Student: The site on this target has a single tryptophan, in a loop between a helix and a strand. The protein is a tail terminator from Salinispora, or possibly one domain of it, and the binder is a nanobody, numbered sequentially along its chain.

Target: MNLTDVMRDIAARLATIDDSWSVYPYPPGTVSAPAAVVSYPDTYTYDATYGRGSDELTLTVALVAGRVHDDSTRDQLSTWLAGTGDTSVKAGLEADEGNYTAFDSIHVAGVEFDTTTIGSNTHMVALVEVRIAGQGGQ

Starting nanobody: QVKLEESGGGLVQAGGSLRLSCAASGRTDNTLAVGWFRQTPGKERELVAAIAWYPDGTHYADSVKGRFTISRDNAKSTVYLQMNSLKPEDTAVYYCAAKEEGSGYSYWGPGTQVTVSS

The predicted pose of the binder on its target:
Amino acid sequence: MNLTDVMRDIAARLATIDDSWSVYPYPPGTVSAPAAVVSYPDTYTYDATYGRGSDELTLTVALVAGRVHDDSTRDQLSTWLAGTGDTSVKAGLEADEGNYTAFDSIHVAGVEFDTTTIGSNTHMVALVEVRIAGQGGQ
Amino acid sequence: QVKLEESGGGLVQAGGSLRLSCAASGRTDNTLAVGWFRQTPGKERELVAAIAWYPDGTHYADSVKGRFTISRDNAKSTVYLQMNSLKPEDTAVYYCAAKEEGSGYSYWGPGTQVTVSS
């Protein structure tokens, strides 16, 4: 799988889920909330299947929400992290399986919660675990 | 920068159809998605439909699902909005816009008027 193309194709799909996001196909120097950020893979596995030539990777999509103390931050996260619906990251990314040119399969496996500092403010972050499989050597 | 120009607006009877086109030119290598927005008098612009630049992922507002279809022709760098079963409440100025890496919808066409008569 081509890493640049995988990360770009995920970002392009995310860009259609919520019109309020700034979307980054790689970690930027600075982030403007609300945002979706496609991070570098945590792992890349060559020949992950018996048949060989199918690789797998796992990466994080960071959803940067509002400030921890803002009333609307929970509503943002609830909207994005729903299992179904038009604003769901899981539903949106998985609905296009088979239509991605850079990879064959995508699975949104889970979410962890964290915080990050942007300027002087603390923001909530949802760390979405995404598992990708596709043809090796491409 | 990407530059956008809409065409295909006009007057149509209720129940009729129109096809809007959004021609993209200039630099498109940072474009993530193209969206169609509309604005009616007294209201803010609202997203009608969006399509990813790659892959063909789409999104529709509830008010247009089943009636409108967004599509893209990569060879022509053009995004289309097929509007079927038009209603008077679809009357608006329709804009196409590009969402670029690291920004929201920042590049807009001049708009095209759609008027649906009863």
């Amino acid at each position: 799988m081509n890493l640049t193309d995988v990360m770009r194709d995920i970002a392009a799909r995310l860009a259609t889920i919520d019109d309020s996001w700034s979307v980054y196909p790689y970690p930027p120097g600075t982030v403007s909330a609300p945002a979706a950020v496609v991070s570098y893979p945590d792992t890349y596995t060559y020949d992950a299947t018996y048949g060989r030539g199918s690789d797998e990777l796992t990466l994080t999509v960071a959803l940067v929400a509002g400030r921890v103390h803002d009333d609307s931050t929970r509503d943002q996260l609830s909207t994005w992290l729903a299992g179904t619906g038009d604003t769901s990251v899981k539903a949106g990314l998985e609905a296009d399986e088979g239509n991605y040119t850079a990879f064959d399969s995508i699975h949104v496996a889970g979410v962890e919660f964290d915080t990050t500092t942007i300027g002087s403010n603390t923001h909530m972050v949802a760390l979405v675990e995404v598992r990708i499989a596709g043809q090796g050597g491409q | 920068q990407v530059k956008l120009e809409e065409s295909g607006g006009g007057l149509v009877q209720a129940g009729g159809s129109l096809r809007l086109s959004c021609a993209a030119s200039g630099r498109t290598d940072n474009t993530l998605a193209v969206g169609w927005f509309r604005q009616t008098p007294g209201k803010e612009r609202e997203l009608v439909a969006a399509i990813a630049w790659y892959p063909d992922g789409t999104h529709y507002a509830d008010s247009v699902k089943g009636r409108f279809t967004i599509s893209r022709d990569n060879a022509k760098s053009t995004v289309y909005l097929q509007m079927n079963s038009l209603k008077p409440e679809d009357t608006a100025v329709y804009y196409c816009a590009a969402k670029e890496e690291g920004s929201g919808y920042s590049y807009w066409g001049p708009g095209t008027q759609v008027t649906v008569s009863s």

How does it sit?

Tutor: Every structure and every effect on binding here is a computational prediction, not a measurement. CDR1 and CDR2 cover the target helix bearing A12, A15 and T16, while CDR3 meets the W21 loop and the strand at V23. Each mutant is compared with the parent sequence, the best design so far.

Student: Assume D56N/E100D/G102L is introduced. Is binding predicted to drop?

Tutor: Yes, sharply. Binder D56 and E100 only graze the target, whereas G102 in CDR3 makes a backbone-to-backbone hydrogen bond with target V23. The mutant has no reliable docked structure. Leucine may crowd that pairing, but the three mutations can't be separated.

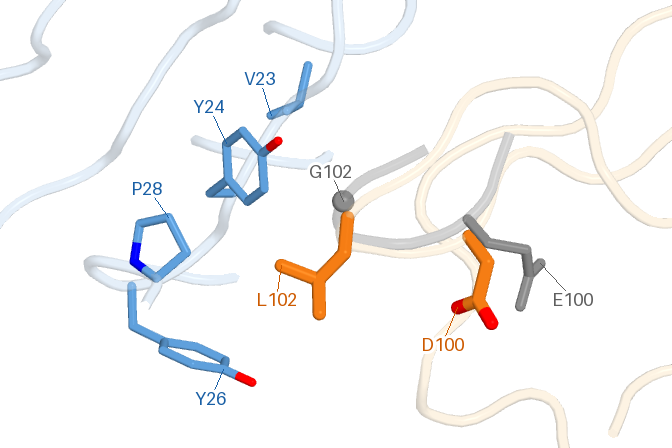
G102L and E100D near target V23, Y24 and Y26, with old side chains gray, new ones orange and target residues blue. Dashes in these pictures mark polar contacts in a single prediction; some don't hold up in repeat predictions, and the text doesn't count them.

Student: Characterise the effect of T31I.

Tutor: Neutral: predicted binding is about the same. Neither threonine nor isoleucine at this CDR1 position keeps a steady contact with the target, so the parent sequence stays.

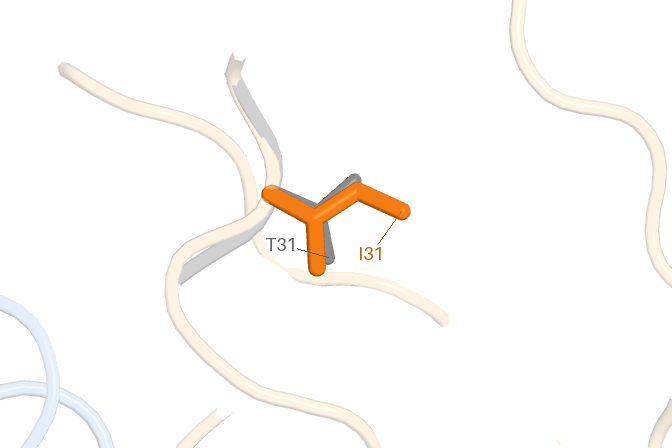
T31I, with no target residue near enough to draw.

Student: Does A33V hurt binding?

Tutor: Yes, badly, in the prediction. Binder A33 in CDR1 rests against target A15. Valine reaches T16 too, but binder L32 loses target A11 and binder A50 loses T16. The branched side chain probably props its neighbours away from the helix.

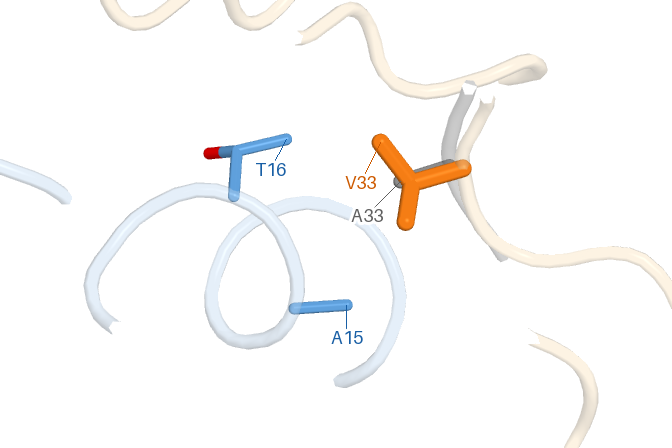
A33V beside target A15 and T16.

Student: Suppose Y54R goes in. Is binding expected to fall?

Tutor: No, it is expected to stay level. In CDR2, tyrosine brushes target D9 and A12. Arginine lies against those and R8, forming salt bridges with D5 and D9, while binder D29 and E101 gain salt bridges to R8. Exposed charge pairs may barely repay the cost of shedding water. The mutation isn't kept.

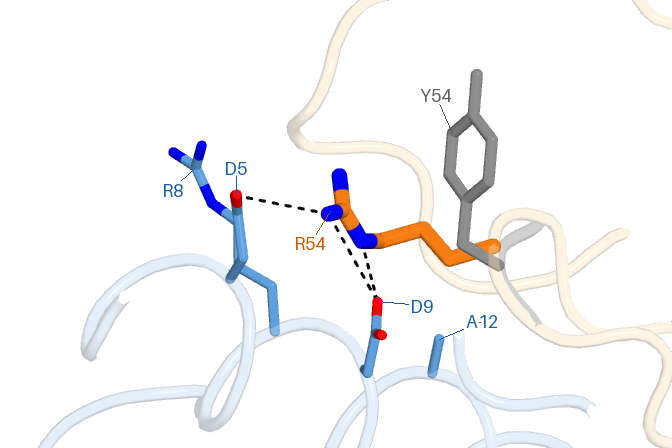
Y54R with target D5, R8, D9 and A12.

Student: How would you describe L32F/E101R/G104N?

Tutor: Very unfavourable for predicted binding. Binder L32 nestles among target A11, A12, A15 and V23, E101 lies against P25, and G104 skims W21 and S22. The mutant can't be placed with confidence. Phenylalanine might overfill the patch leucine occupies, though either CDR3 mutation could contribute.

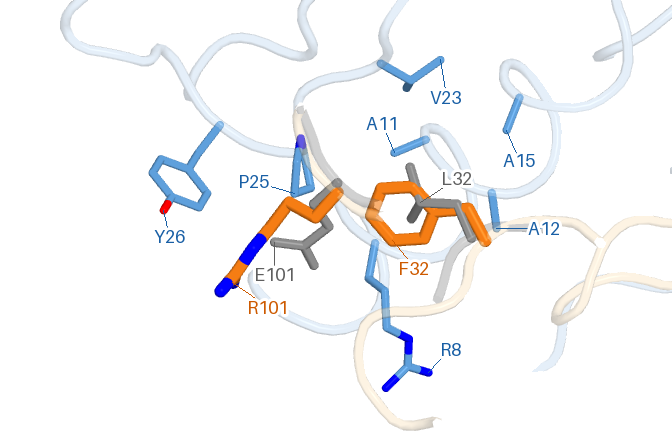
L32F and E101R near target A11, A12, A15, V23 and P25.

Student: Is G102D harmful?

Tutor: Yes, predicted binding is weaker. Aspartate keeps the backbone bond to target V23, touches Y24 and hydrogen-bonds to Y26, but binder A52 loses target A12. Accommodating a side chain here may shift the nanobody on the helix.

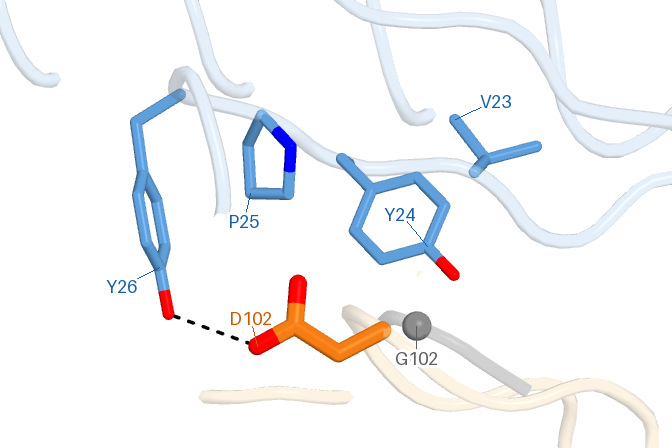
G102D beside target V23, Y24, P25 and Y26.

Student: With L32W, is binding predicted to drop?

Tutor: Yes, steeply, and no convincing complex emerges. Leucine fits the small hydrophobic side chains of target A11, A12, A15 and V23. Tryptophan is hydrophobic too, so size or shape is the likely problem, as it may be with phenylalanine.

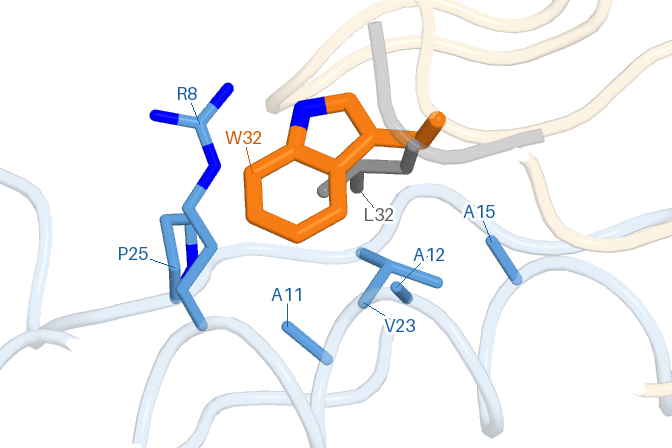
L32W among target A11, A12, A15 and V23.

Student: Characterise G57L/K99Y.

Tutor: Favourable: predicted binding improves, and this becomes the parent sequence. In CDR2, G57 has a backbone hydrogen bond to target D96; leucine instead lies against R13, N99 and Y100. Its binder neighbours D56 and T58 gain backbone hydrogen bonds to N99 and R13, and framework F37 meets target D19.

In CDR3, K99 touches target A15 and hydrogen-bonds to the backbone of A15, D18 and W21. Tyrosine covers A15 and V23 and bonds to the backbone of W21 and V23, while binder A33 loses A15. Both mutations plausibly bury more nonpolar surface, but this mutant can't divide the credit.

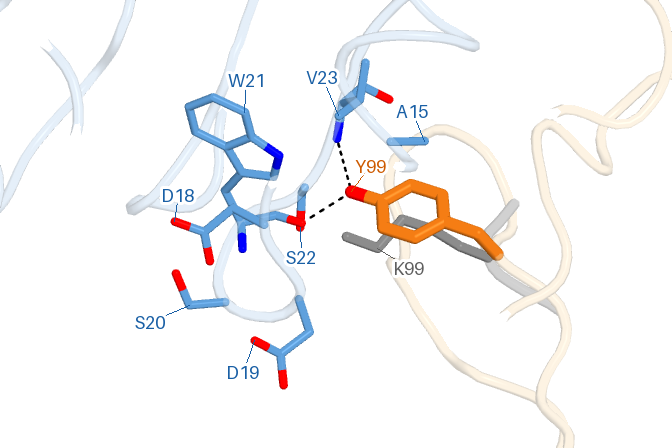
K99Y with target A15, D18, W21 and V23.

Student: Does T31I hurt on this background?

Tutor: No, it is predicted to help, and it is carried forward. Threonine has no steady contact, and isoleucine only grazes target R8, but binder Y54 now leans on R8 and hydrogen-bonds to it. The effect may be indirect; the contacts don't settle why background matters.

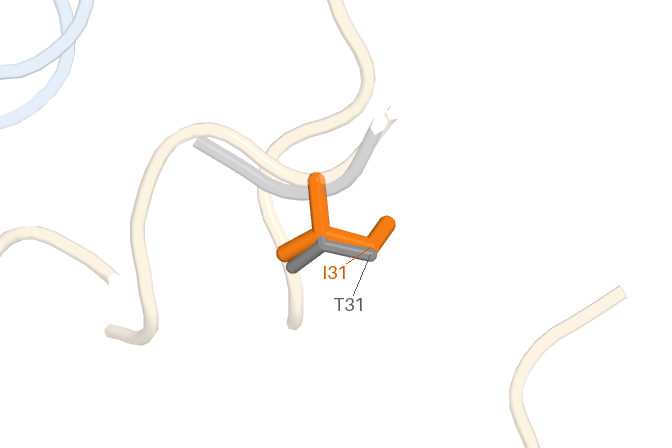
T31I, with no target residue within drawing range.

Student: Assume Y54D/E101R is introduced. Does predicted binding fall?

Tutor: Yes, it falls. Aspartate gives up tyrosine's hold on target R8 and hardly reaches D9 and A12, and binder D29 loses its backbone bond to R8. Arginine touches target P25 just as glutamate does. Small gains at target A15, T101 and D86 don't compensate. Aspartate near target D9, or arginine near R8, could be repelled, but neither mutation is isolated.

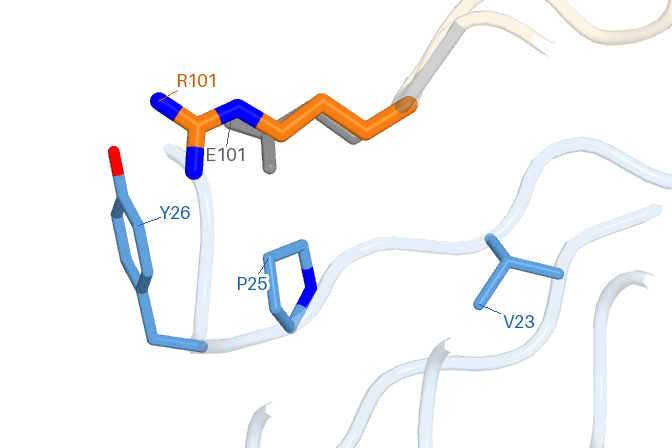
E101R near target V23, P25 and Y26.

Student: What is the effect of I51V?

Tutor: Neutral: computed binding barely moves, and the parent sequence stands. Both CDR2 side chains only brush target T16. Binder Y54 loses its hydrogen bond to target R8, which suggests that bond is worth little.

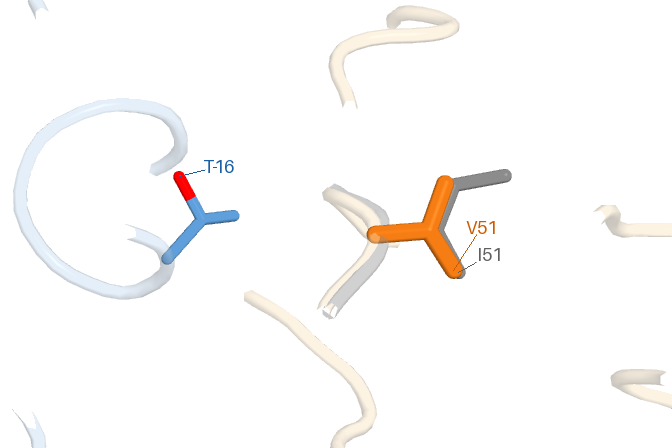
I51V beside target T16.

Student: Does the reversion L57G hurt?

Tutor: Yes, predicted binding suffers. Glycine recovers the backbone bond to target D96 but abandons R13, N99 and Y100. Binder D56 loses its bond to N99, F37 loses target D19, and H59 loses target I17. This isolates L57 as a contributor, probably because it fills the space beside the tyrosine ring and the arginine's aliphatic stem. Leucine stays.

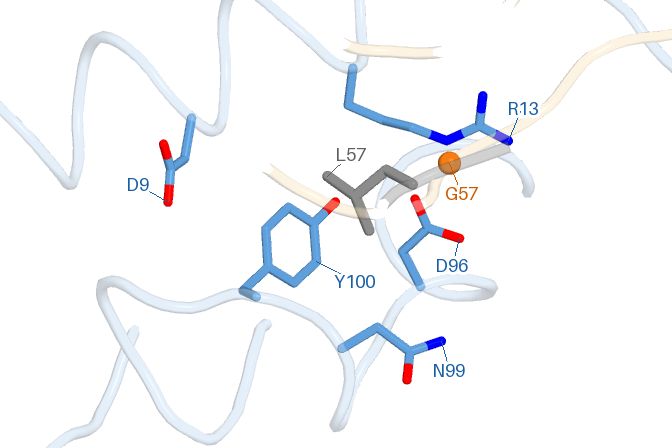
L57G with target R13, D96, N99 and Y100.

Student: If A52R is introduced, is binding expected to drop?

Tutor: Yes, greatly. Binder A52 in CDR2 sits directly against target A12, and with arginine there is no trustworthy binding arrangement. Two alanines in contact presumably leave no room for a long, charged side chain.

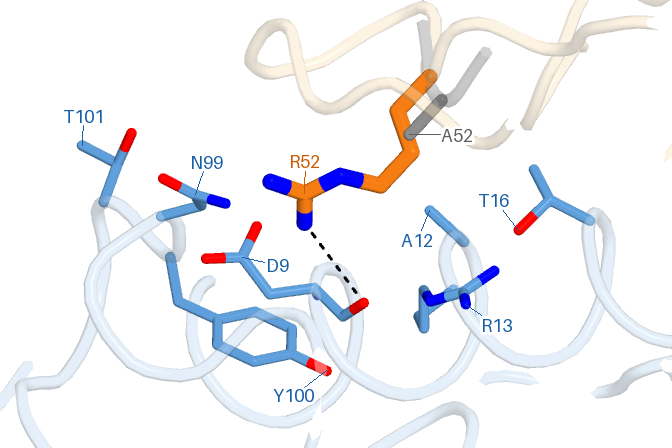
A52R near target D9, A12, R13 and T16.

Student: Characterise Y54N.

Tutor: Neutral: predicted binding is unaltered, so tyrosine remains. Asparagine lets go of target R8 and skims D9 and A12, while binder P55 gains target T101. With arginine also neutral earlier, position 54 seems tolerant, and the loss with Y54D/E101R is unlikely to come from the missing ring alone.

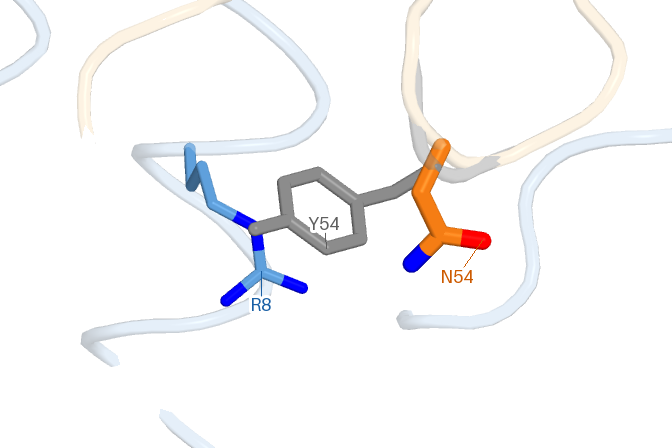
Y54N beside target R8.

Student: Does A52N hurt binding?

Tutor: Yes, predicted binding is far weaker. Alanine's close fit against target A12 gives way to a complex that can't be modelled confidently. Even a modest, uncharged polar side chain appears too much, which supports tight space as the explanation.

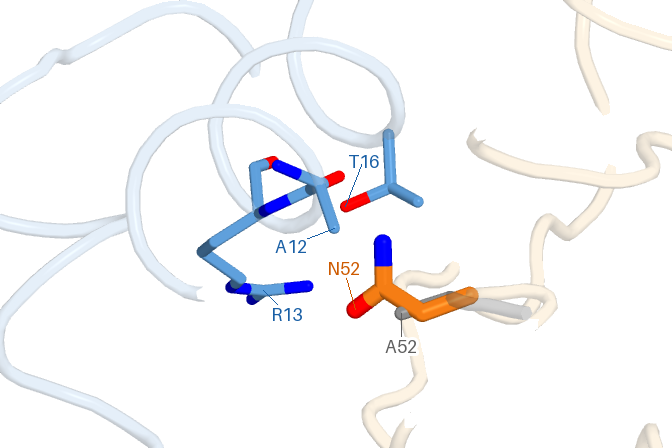
A52N near target A12, R13 and T16.

Student: Assume A33S/H59N/Y99L is introduced. Is binding predicted to drop?

Tutor: No, it is predicted to rise, and all three are kept. Binder A33 by now only grazes the helix; serine presses against target A15 and hydrogen-bonds to its backbone, perhaps fitting where valine doesn't because it is unbranched. In CDR2, H59 touches target T16, I17 and D86 and bonds to the D86 backbone. Asparagine touches T16 and bonds to the backbone of both T16 and D86. L99 still covers target A15 and V23, without tyrosine's hydrogen bonds.

Elsewhere, binder Y54 moves from target R8 to T101, D62 settles against target D86, and K65 loses its salt bridge to D86. No single mutation can claim the gain.

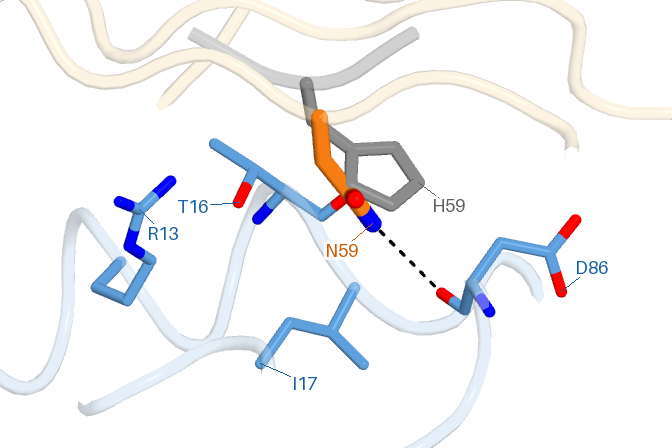
H59N with target R13, T16, I17 and D86.

Student: Which design is best overall?

Tutor: That one, carrying T31I/A33S/G57L/H59N/K99L relative to the start. Its modelled interface is confident, and its predicted binding is far better than the starting nanobody's.

Final nanobody: QVKLEESGGGLVQAGGSLRLSCAASGRTDNILSVGWFRQTPGKERELVAAIAWYPDLTNYADSVKGRFTISRDNAKSTVYLQMNSLKPEDTAVYYCAALEEGSGYSYWGPGTQVTVSS

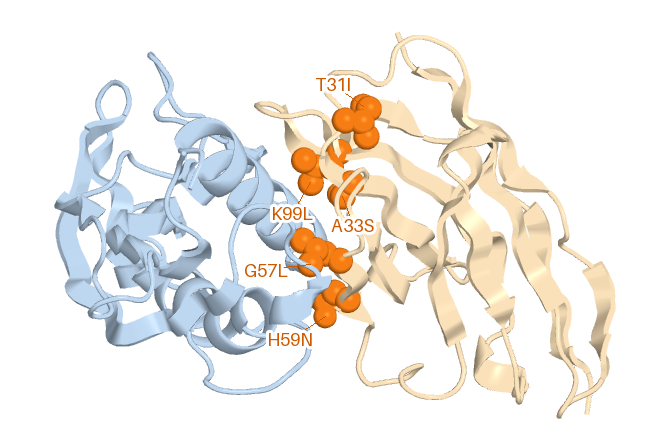
The whole final complex, with the target pale blue, the binder pale orange and side chains that differ from the start as orange spheres.

Student: So what does this target want from a binder?

Tutor: The predictions favour a close fit to its alanine-rich helix. That means leucine at binder position 32 over target A11, A15 and V23, alanine at 52 against target A12, and a small, unbranched residue at 33. Glycine suits binder position 102, where the backbone pairs with target V23. Leucine at 57, against target R13, N99 and Y100, has direct support, and isoleucine at 31 helps in one background.

Serine at 33 and asparagine at 59, both bonding to target backbone, are favoured as a group with leucine at 99, which covers A15 and V23. Binder positions 51 and 54 look more forgiving.

The predictions argue against tryptophan and possibly other aromatics at 32, valine at 33, larger polar residues at 52 and aspartate at 102. They also caution against trusting added contacts: new salt bridges at the edge bring no predicted gain, and extra bulk near the helix can cost more than it adds.